# Reading an antibody interface with ribosomal protein uS17

The target is small ribosomal subunit protein uS17 from Phytoplasma australiense: MKRNSRKTFVGKVVSDKMQKTITVVVDIYKKDPLYGKRVRQSKKFHVHDEEQVAKIGNLVNFMETRPLSKTKKFRLLKVLSHGKESEVRHSGETK

The starting antibody Fv is: VH: QVQLQQPGTDLVKPGASVKLSCKASGYTGTYLSMHWVKQRPGQGLEWIGNIFPNFGHINQNEKFKNKATLTVDKSSSTAYMHLSSLTSEDSAVYYCAIENDDLHYWGQGTTLTVSS VL: DIVMTQSQKFMSTSVGDRVSVTCKASQNVRNDVAWYQQKPGQSPKALIYSASSRQSGVPDRFTGSGSGTDFTLTISDVQSEDLTEYFCEQNFRPPRTFGGGTKLEIK

Structure prediction before any mutation:
């Protein structure tokens, strides 16, 4: 039986102080029903990092998994970037 | 369909700099990251780096740290790679590519010739 | 850096044969390996991702296998258009690295 419908996410690590757990912020955009423009919101996720490879400032890919605790339903897939910045213009459009 | 447009050729003198472009089209949103790959004649592929436009992150192969600078203009959906202090070793085809599980969408490549 | 080694630079085969192109990683890369085809004068074309998943539009005769350090691209019923060059690639950890390539030639 295939169980491939779990969601994956990309976000920035903002805390790595807990053992085998990172806190990741994901920016989401939702449409403002009054003005019709998209509004950026941030959500925090507690992500299981079994091998403790992710650090603050990293960009990571993580996925939904079986609940590991009351607040930890996600696990780390991959560290995508260690955190160097570039000159980037944001358009404010959806991801 | 996603398409990546690159100029076909560029001829430059040693010691000069060049800014290679890669325009993405066929998108209604943003891509996660743009990659750059070098291929010298008769040789394999070398990954130069990638840039995450929405996060402002760059991963760069240390080998190209002082050679290549990656930028992106999100308003025009165009990625750029600046190559400095050109030598004959920089003569190559340079591809841009967008990752979707692998490097799935490739530009046709820009053939850069550094003439001595 | 993770080194991807394709031990054979050239392989001879015939139309209709089965051929296997191998790739060895210098350390465990899980299943984070892709395979690419490149014809002369063209950009690479993605064939396989995640070691064994076929990209859409890629013929069933292309099969990827392996995990960890040893990976194989198998081409069954080789066609004349398959007589070109193949590269493996790891995307487990930066820098992303490619094998040196294997060129299939007519026997």
């Amino acid at each position: 039986m295939k169980r491939n419908s779990r969601k994956t996410f990309v976000g920035k690590v903002v805390s790595d102080k807990m053992q085998k757990t990172i806190t990741v912020v994901v920016d989401i955009y939702k449409k403002d029903p009054l003005y019709g423009k998209r509004v950026r919101q941030s959500k925090k996720f507690h992500v299981h990092d079994e091998e403790q490879v992710a650090k603050i400032g990293n960009l990571v890919n993580f996925m939904e998994t079986r609940p590991l605790s009351k607040t930890k339903k996600f696990r780390l897939l991959k560290v995508l970037s260690h955190g160097k910045e570039s000159e980037v213009r944001h358009s404010g459009e959806t991801k | 369909q996603v398409q990546l447009q690159q100029p076909g050729t560029d001829l430059v003198k040693p010691g000069a700099s060049v800014k290679l472009s890669c325009k993405a089209s066929g998108y209604t949103g943003t891509y996660l990251s743009m990659h750059w790959v070098k291929q010298r004649p008769g040789q394999g592929l070398e990954w130069i780096g990638n840039i995450f436009p929405n996060f402002g992150h760059i991963n760069q192969n240390e080998k190209f740290k002082n050679k290549a600078t990656l930028t992106v203009d999100k308003s025009s959906s165009t990625a750029y790679m600046h190559l400095s202090s050109l030598t004959s070793e920089d003569s190559a085809v340079y591809y841009c590519a967008i990752e979707n599980d692998d490097l799935h969408y490739w530009g046709q490549g820009t053939t850069l010739t550094v003439s001595s | 850096d993770i080194v991807m080694t394709q031990s054979q630079k050239f392989m001879s085969t015939s139309v209709g044969d089965r051929v296997s192109v191998t790739c060895k990683a210098s350390q465990n890369v899980r299943n984070d390996v892709a395979w690419y085809q490149q014809k002369p004068g063209q950009s690479p074309k993605a064939l396989i991702y995640s070691a064994s998943s076929r990209q859409s539009g890629v013929p069933d005769r292309f099969t990827g296998s392996g995990s960890g350090t040893d990976f194989t691209l198998t081409i069954s019923d080789v066609q004349s258009e398959d007589l070109t060059e193949y590269f493996c690639e790891q995307n487990f950890r930066p820098p992303r690295t490619f094998g040196g390539g294997t060129k299939l030639e007519i026997k």

The antibody sits on strands carrying hydrophobic Val10, Leu59, Leu77 and Leu80, alongside charged Lys78 and polar Ser81, and it reaches the loop around Gly83. Target residues have no prefix, while H: and L: mark the antibody's heavy and light chains, each numbered sequentially.

All structures and outcomes here are computed, and none comes from an experiment. Each step makes substitutions in the parent, the best design up to that point.

## Step 1: H:Gly29, L:Arg30, L:Asn91

Changing H:glycine 29 to isoleucine, L:arginine 30 to phenylalanine and L:asparagine 91 to phenylalanine greatly reduces predicted binding. In the parent, H:Gly29 has no steady contact, L:Arg30 hydrogen-bonds to the Leu77 backbone, and the L:Asn91 backbone bonds to Lys78. The variant has no reliable pose, so the cause is unclear.

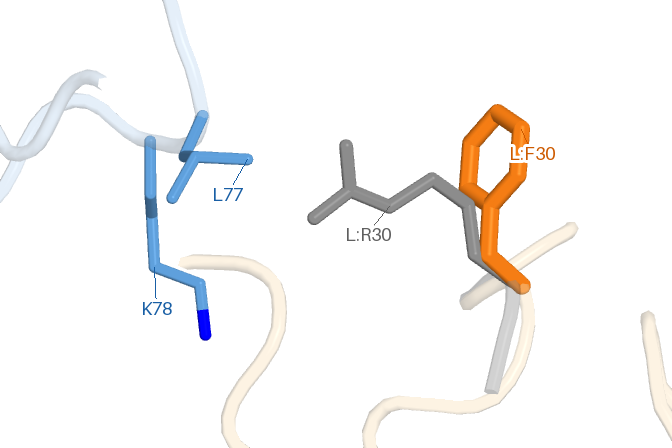
L:Arg30 to Phe, overlaid on the parent's pose near Leu77 and Lys78, with the old side chain gray, the new one orange and target residues blue. Dashes in these pictures mark polar contacts in a single prediction; only those that persist from model to model count as bonds in the text.

## Step 2: H:Thr30, H:Leu32, H:Phe55

With H:threonine 30 to asparagine, H:leucine 32 to tryptophan and H:phenylalanine 55 to aspartate, the predicted effect is strongly negative. No dependable pose emerges. H:Thr30 has no steady partner, but H:Leu32 and H:Phe55 cover Val10, and the latter also covers Leu59. Extra bulk or a carboxylate may suit this hydrophobic patch poorly.

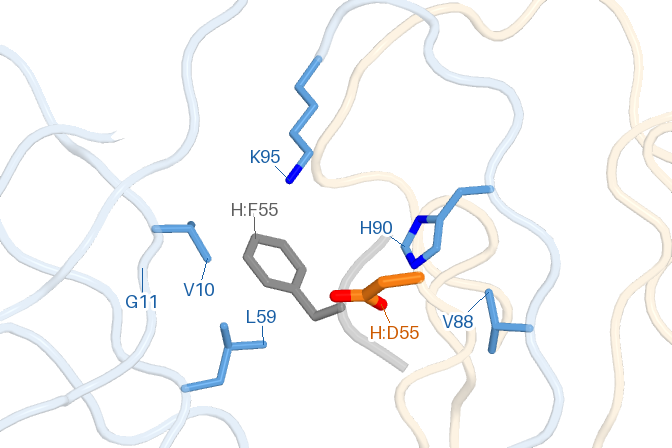
H:Phe55 to Asp, overlaid on the parent's pose near Val10 and Leu59.

## Step 3: H:His57, H:Ile58

Taking H:histidine 57 to lysine and H:isoleucine 58 to proline is predicted to be very damaging. The parent's histidine touches Leu59 and Gly83 and hydrogen-bonds to Ser81, while its isoleucine meets Ser86. Proline could distort this stretch of CDR-H2, but without a trustworthy pose that remains a guess.

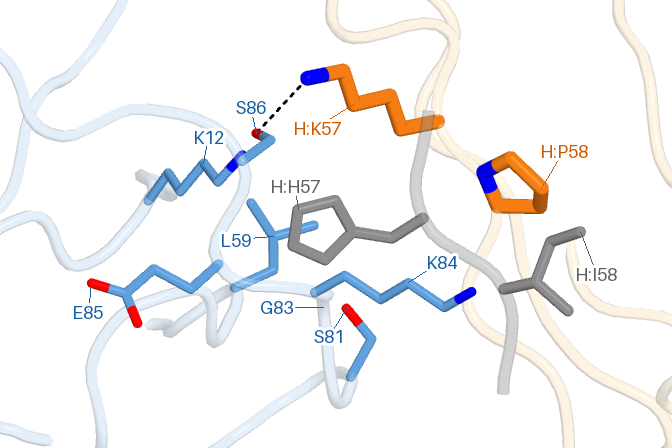
H:His57 to Lys and H:Ile58 to Pro, near Leu59, Ser81, Gly83 and Ser86.

## Step 4: H:Leu32, H:Ile58

After H:leucine 32 to phenylalanine and H:isoleucine 58 to threonine, computed binding goes down sharply. The original residues rest against Val10 and Ser86, respectively, and the variant cannot be placed confidently. As in step 2, a ring at H:32 may be too bulky, though threonine could also be responsible.

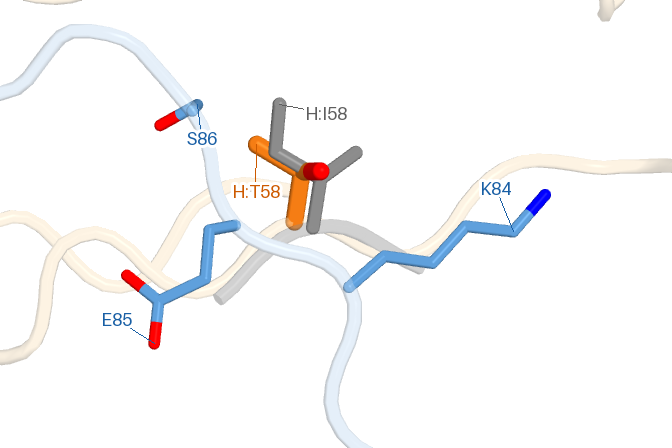
H:Ile58 to Thr, overlaid on the parent's pose near Lys84, Glu85 and Ser86.

## Step 5: H:Ile51, H:Phe55

Predicted affinity decreases greatly with H:isoleucine 51 to histidine and H:phenylalanine 55 to methionine, and the pose is uncertain. H:Ile51 makes no steady contact, so any effect there may be indirect. Flexible methionine may cover Val10 and Leu59 less well than a flat ring.

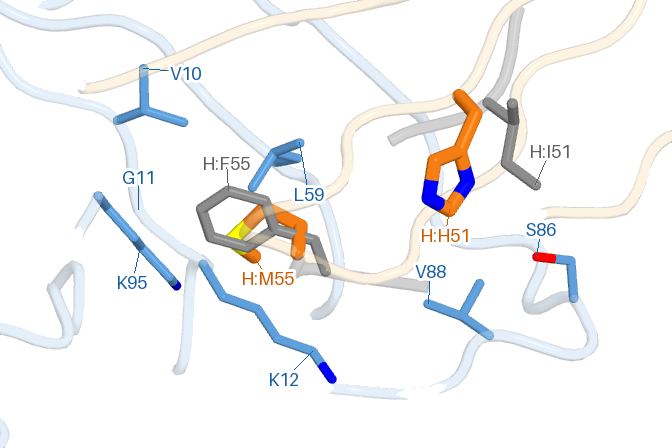
H:Phe55 to Met and H:Ile51 to His, overlaid on the parent's pose near Val10 and Leu59.

## Step 6: H:Phe52, L:Asp32

Changing H:phenylalanine 52 to tyrosine and L:aspartate 32 to phenylalanine improves predicted binding. The pose shifts, with H:Tyr52 keeping Leu59 and Leu80 and adding Ser81. L:Phe32 gives up a salt bridge with Lys78 to lie against both Leu77 and Lys78, and L:Phe92 now meets Lys78 too. Lysine's long hydrocarbon stem can support rings, which may repay the lost charge pair. Both substitutions carry forward.

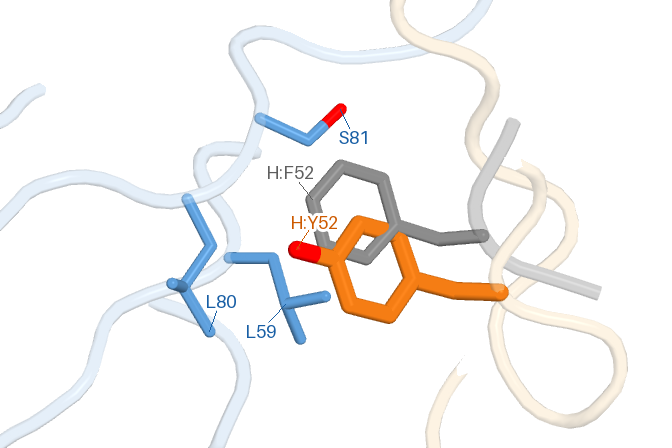
H:Phe52 to Tyr, beside Leu59, Leu80 and Ser81.

## Step 7: H:Thr30, H:Tyr52

The predicted effect of H:threonine 30 to isoleucine with H:tyrosine 52 to glutamate is strongly negative. No credible pose results. H:Thr30 has no steady contact, so suspicion falls on exchanging the ring against Leu59 and Leu80 for a charge that is costly to bury.

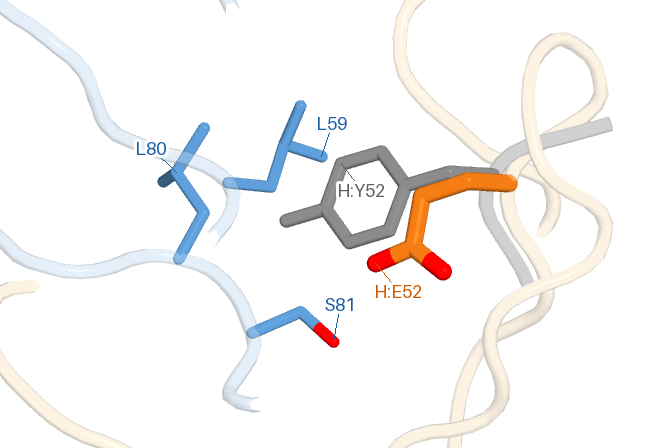
H:Tyr52 to Glu, overlaid on the parent's pose near Leu59, Leu80 and Ser81.

## Step 8: H:His57, L:Pro95

With H:histidine 57 to lysine and L:proline 95 to threonine, predicted affinity increases. H:Lys57 trades contacts with Ser81 and Gly83 for a hydrogen bond to the Gly57 backbone. Neither residue at L:95 holds a target contact, but neighboring L:Pro94 gains Leu80, perhaps because CDR-L3 relaxes. Both substitutions are kept, and lysine by itself now looks an unlikely explanation for step 3.

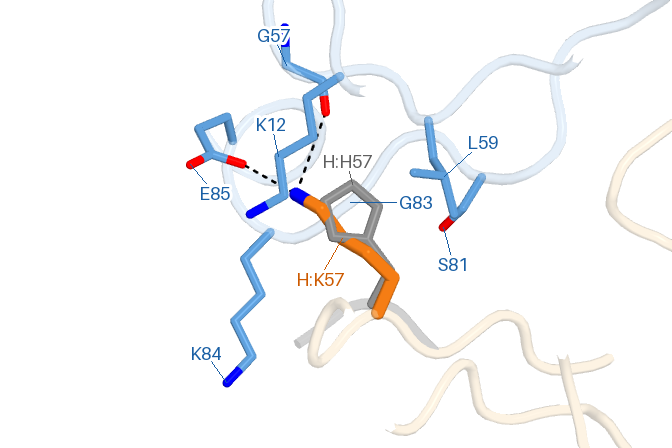
H:His57 to Lys, near Gly57, Ser81 and Gly83.

## Step 9: H:Lys57, L:Asn31, L:Phe92

Combining H:lysine 57 to tyrosine, L:asparagine 31 to glycine and L:phenylalanine 92 to tyrosine is predicted to be advantageous. H:Tyr57 retains the Gly57 bond while spreading over Lys12, Leu59, Ser81 and Gly83, a plausible source of the gain. L:Tyr92 stays on Lys78, L:31 still has no steady partner, and L:Arg30 loses its Leu77 bond as the pose moves. All three enter the new parent.

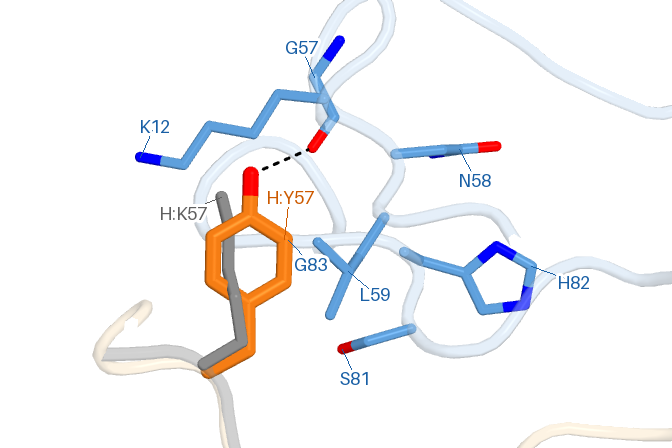
H:Lys57 to Tyr, among Lys12, Gly57, Leu59, Ser81 and Gly83.

## Step 10: H:Tyr52, L:Arg30

Computed binding goes down steeply with H:tyrosine 52 to glutamate and L:arginine 30 to methionine, leaving no reliable pose. L:Arg30 only grazes Glu51 and Leu77 in the parent. Glutamate at H:52 now accompanies two large losses, strengthening the inference that Leu59 and Leu80 need a hydrophobic partner.

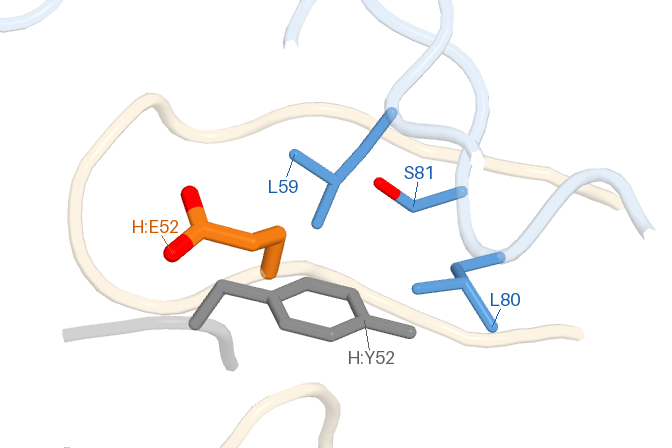
H:Tyr52 to Glu, near Leu59, Leu80 and Ser81.

## Step 11: L:Phe32, L:Pro94

Changing L:phenylalanine 32 to leucine and L:proline 94 to leucine greatly reduces predicted binding. L:Leu32 keeps Lys78 but misses Leu77. Where proline spans Val79 through His82, L:Leu94 meets only Leu80 and His82. In the shifted pose H:Tyr57 gains a bond to Lys12, but H:Phe55 leaves Lys12 and L:Asn91 loses a bond to Lys78. Shape seems to matter here as well as hydrophobicity.

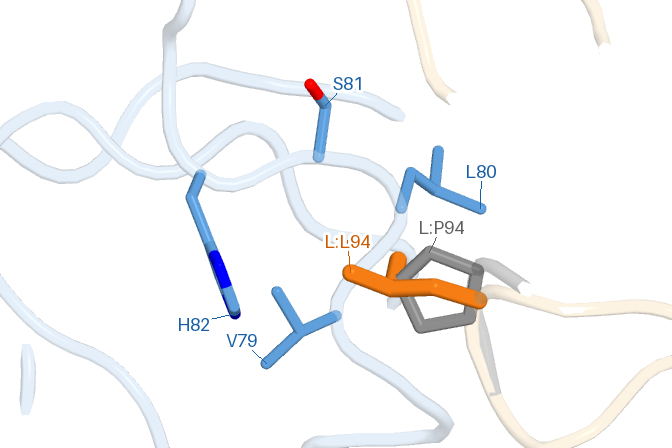
L:Pro94 to Leu, along Val79, Leu80, Ser81 and His82.

## Step 12: H:Phe55, H:Tyr57

Together, H:phenylalanine 55 to tyrosine and H:tyrosine 57 to histidine are predicted to be tolerated, with little change, so the parent stays. H:Tyr55 keeps Val10 and Leu59 but loses Lys12. H:His57 gives up Lys12, Leu59 and the Gly57 bond, yet still touches Gly83 and bonds to Ser81. Retaining rings at both positions may be enough.

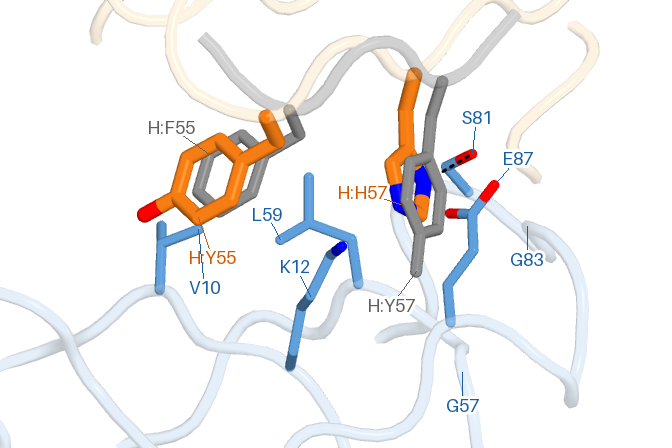
H:Tyr57 to His and H:Phe55 to Tyr, near Val10, Lys12, Leu59 and Ser81.

## Step 13: H:Leu32, H:Tyr57

Predicted affinity decreases with H:leucine 32 to alanine and H:tyrosine 57 to lysine. Alanine loses Val10, which H:Tyr31 picks up in an altered pose. H:Lys57 keeps Leu59 and the Gly57 bond, but leaves Ser81 and Gly83 and brings positive charge close to Lys12. Lysine, acceptable in step 8, appears less suitable than tyrosine, though alanine may contribute.

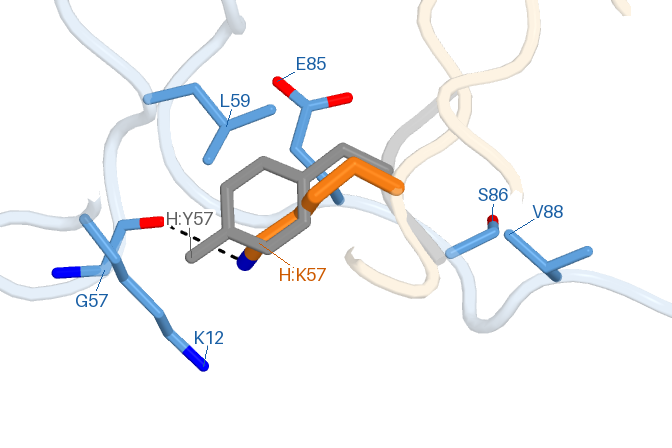
H:Tyr57 to Lys near Lys12, Gly57 and Leu59, with the parent overlaid on the new pose.

## Step 14: H:Tyr57, H:Asn59, L:Asn91

Taking H:tyrosine 57 to leucine, H:asparagine 59 to leucine and L:asparagine 91 to serine has a large negative predicted effect. H:Leu57 makes only glancing contacts. H:Leu59 touches Leu80 and Val88, but its side chain cannot reproduce asparagine's hydrogen bonds to the Leu80 backbone and Ser81. L:Ser91 keeps a bond to Lys78, though not the backbone one. The antibody moves and H:Tyr52 leaves Leu59, suggesting that the lost polar contacts help position it.

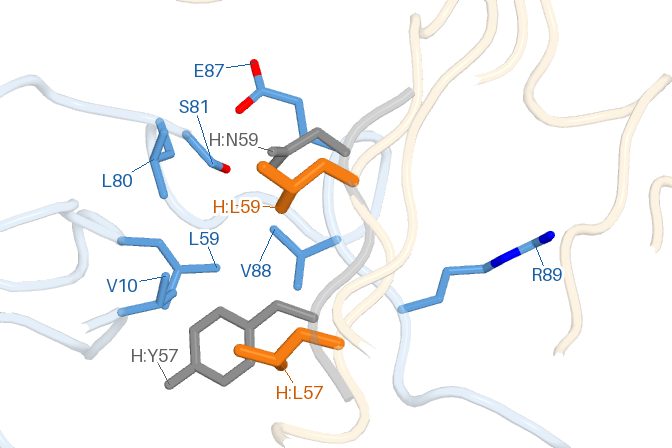
H:Tyr57 to Leu and H:Asn59 to Leu near Leu80, Ser81 and Val88, with the parent overlaid on the new pose.

## Step 15: H:Tyr52, L:Asn91

With H:tyrosine 52 to phenylalanine and L:asparagine 91 to phenylalanine, predicted binding is essentially unchanged, and the parent is retained. Despite a shift in pose, H:Phe52 still covers Leu59 and Leu80. L:Phe91 loses the side-chain bond to Lys78 but keeps the backbone one. Neither the hydroxyl nor the amide appears essential.

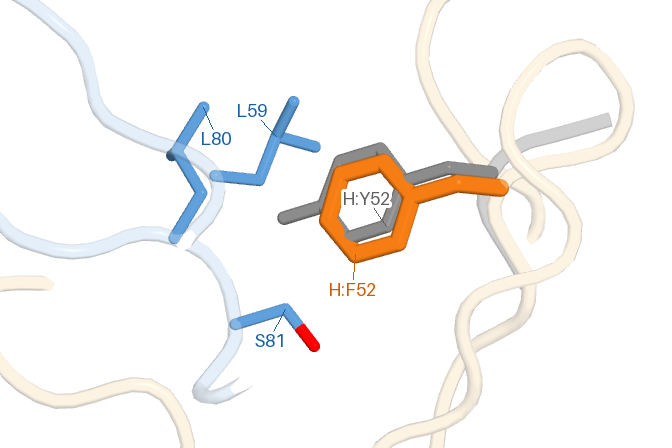
H:Tyr52 to Phe, beside Leu59, Leu80 and Ser81.

## Step 16: H:Leu32, H:Phe55, L:Asn91

Changing H:leucine 32 to valine, H:phenylalanine 55 to methionine and L:asparagine 91 to aspartate is predicted to be highly damaging. H:Val32 loses Val10, and H:Met55 keeps only Leu59, although H:Tyr31 reaches Val10 as the pose changes. L:Asp91 retains just the backbone bond to Lys78, forming no salt bridge. As in step 5, losing the H:55 ring is a plausible cause.

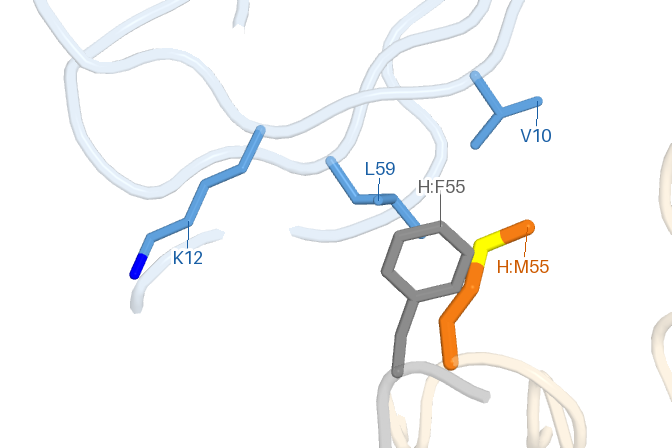
H:Phe55 to Met, near Val10, Lys12 and Leu59.

## Step 17: L:Phe32, L:Pro94

Computed binding goes down with L:phenylalanine 32 to leucine and L:proline 94 to glutamate. L:Leu32 only brushes Lys78, and L:Glu94 hydrogen-bonds to His82 but abandons Val79 through Ser81. With the pose displaced, L:Tyr92 leaves Lys78 and L:Asn91 loses a bond to it. Since step 11 also includes L:Leu32, the two positions' effects cannot be separated.

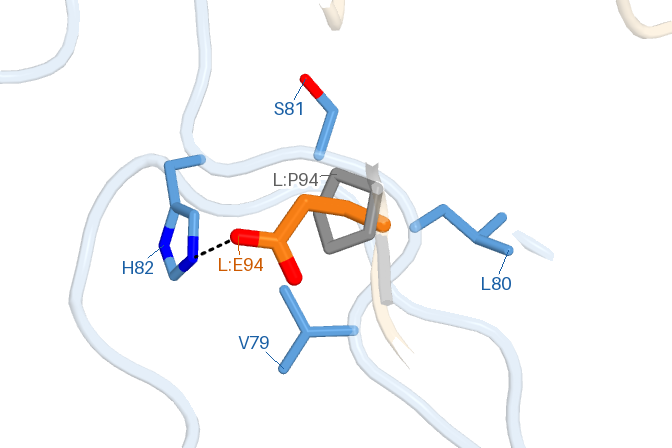
L:Pro94 to Glu, along Val79, Leu80, Ser81 and His82.

## Step 18: H:Leu32, H:Tyr57

Predicted binding stays about level with H:leucine 32 to isoleucine and H:tyrosine 57 to phenylalanine, so the parent remains. The pose shifts and H:Ile32 loses Val10. H:Phe57 lacks the Gly57 bond but still covers Lys12, Leu59, Ser81 and Gly83. The ring seems to matter more than its hydroxyl, and the H:32 contact looks dispensable.

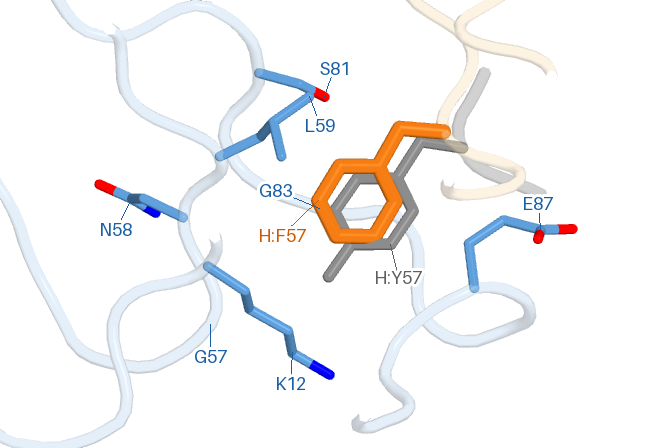
H:Tyr57 to Phe, among Lys12, Gly57, Leu59, Ser81 and Gly83.

## The best design

The step 9 design is the best overall: VH: QVQLQQPGTDLVKPGASVKLSCKASGYTGTYLSMHWVKQRPGQGLEWIGNIYPNFGYINQNEKFKNKATLTVDKSSSTAYMHLSSLTSEDSAVYYCAIENDDLHYWGQGTTLTVSS VL: DIVMTQSQKFMSTSVGDRVSVTCKASQNVRGFVAWYQQKPGQSPKALIYSASSRQSGVPDRFTGSGSGTDFTLTISDVQSEDLTEYFCEQNYRPTRTFGGGTKLEIK

It carries H:Tyr52, H:Tyr57, L:Gly31, L:Phe32, L:Tyr92 and L:Thr95. Its predicted binding is far better than that of the starting antibody, and its interface is modelled with moderate confidence.

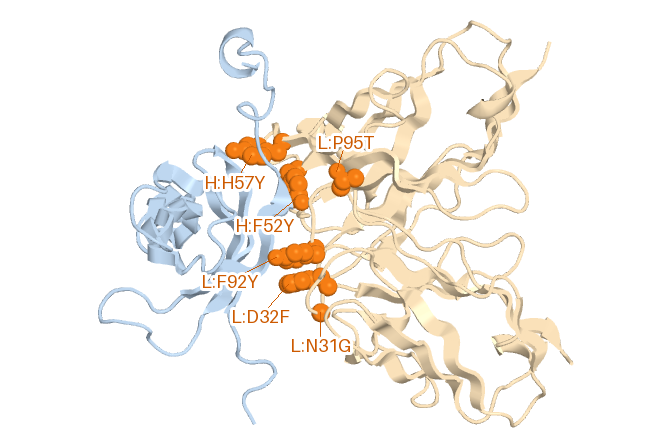
The final complex, with the target pale blue, the antibody pale orange and side chains that differ from the start as orange spheres.

## What this target wants from a binder

The predictions favor aromatic side chains around Leu59: phenylalanine or tyrosine at H:52, reaching Leu80, and at H:55, reaching Val10. At H:57 they favor a ring near Ser81 and Gly83, with tyrosine, phenylalanine and histidine appearing in comparable designs. They also favor keeping H:Asn59 to hydrogen-bond with Leu80 and Ser81, and leucine or isoleucine at H:32.

On the light chain, they favor rings at L:32 and L:92 against Lys78, a backbone hydrogen bond to it from L:91, and L:Pro94 along Val79 through His82. The starting salt bridge is not required.

Designs are predicted to fare worse with acidic residues at H:52 or H:55, methionine at H:55, large rings at H:32, leucines at H:57 and H:59, or replacement of both L:Phe32 and L:Pro94. Because every step combines substitutions, these preferences for individual positions remain inferences.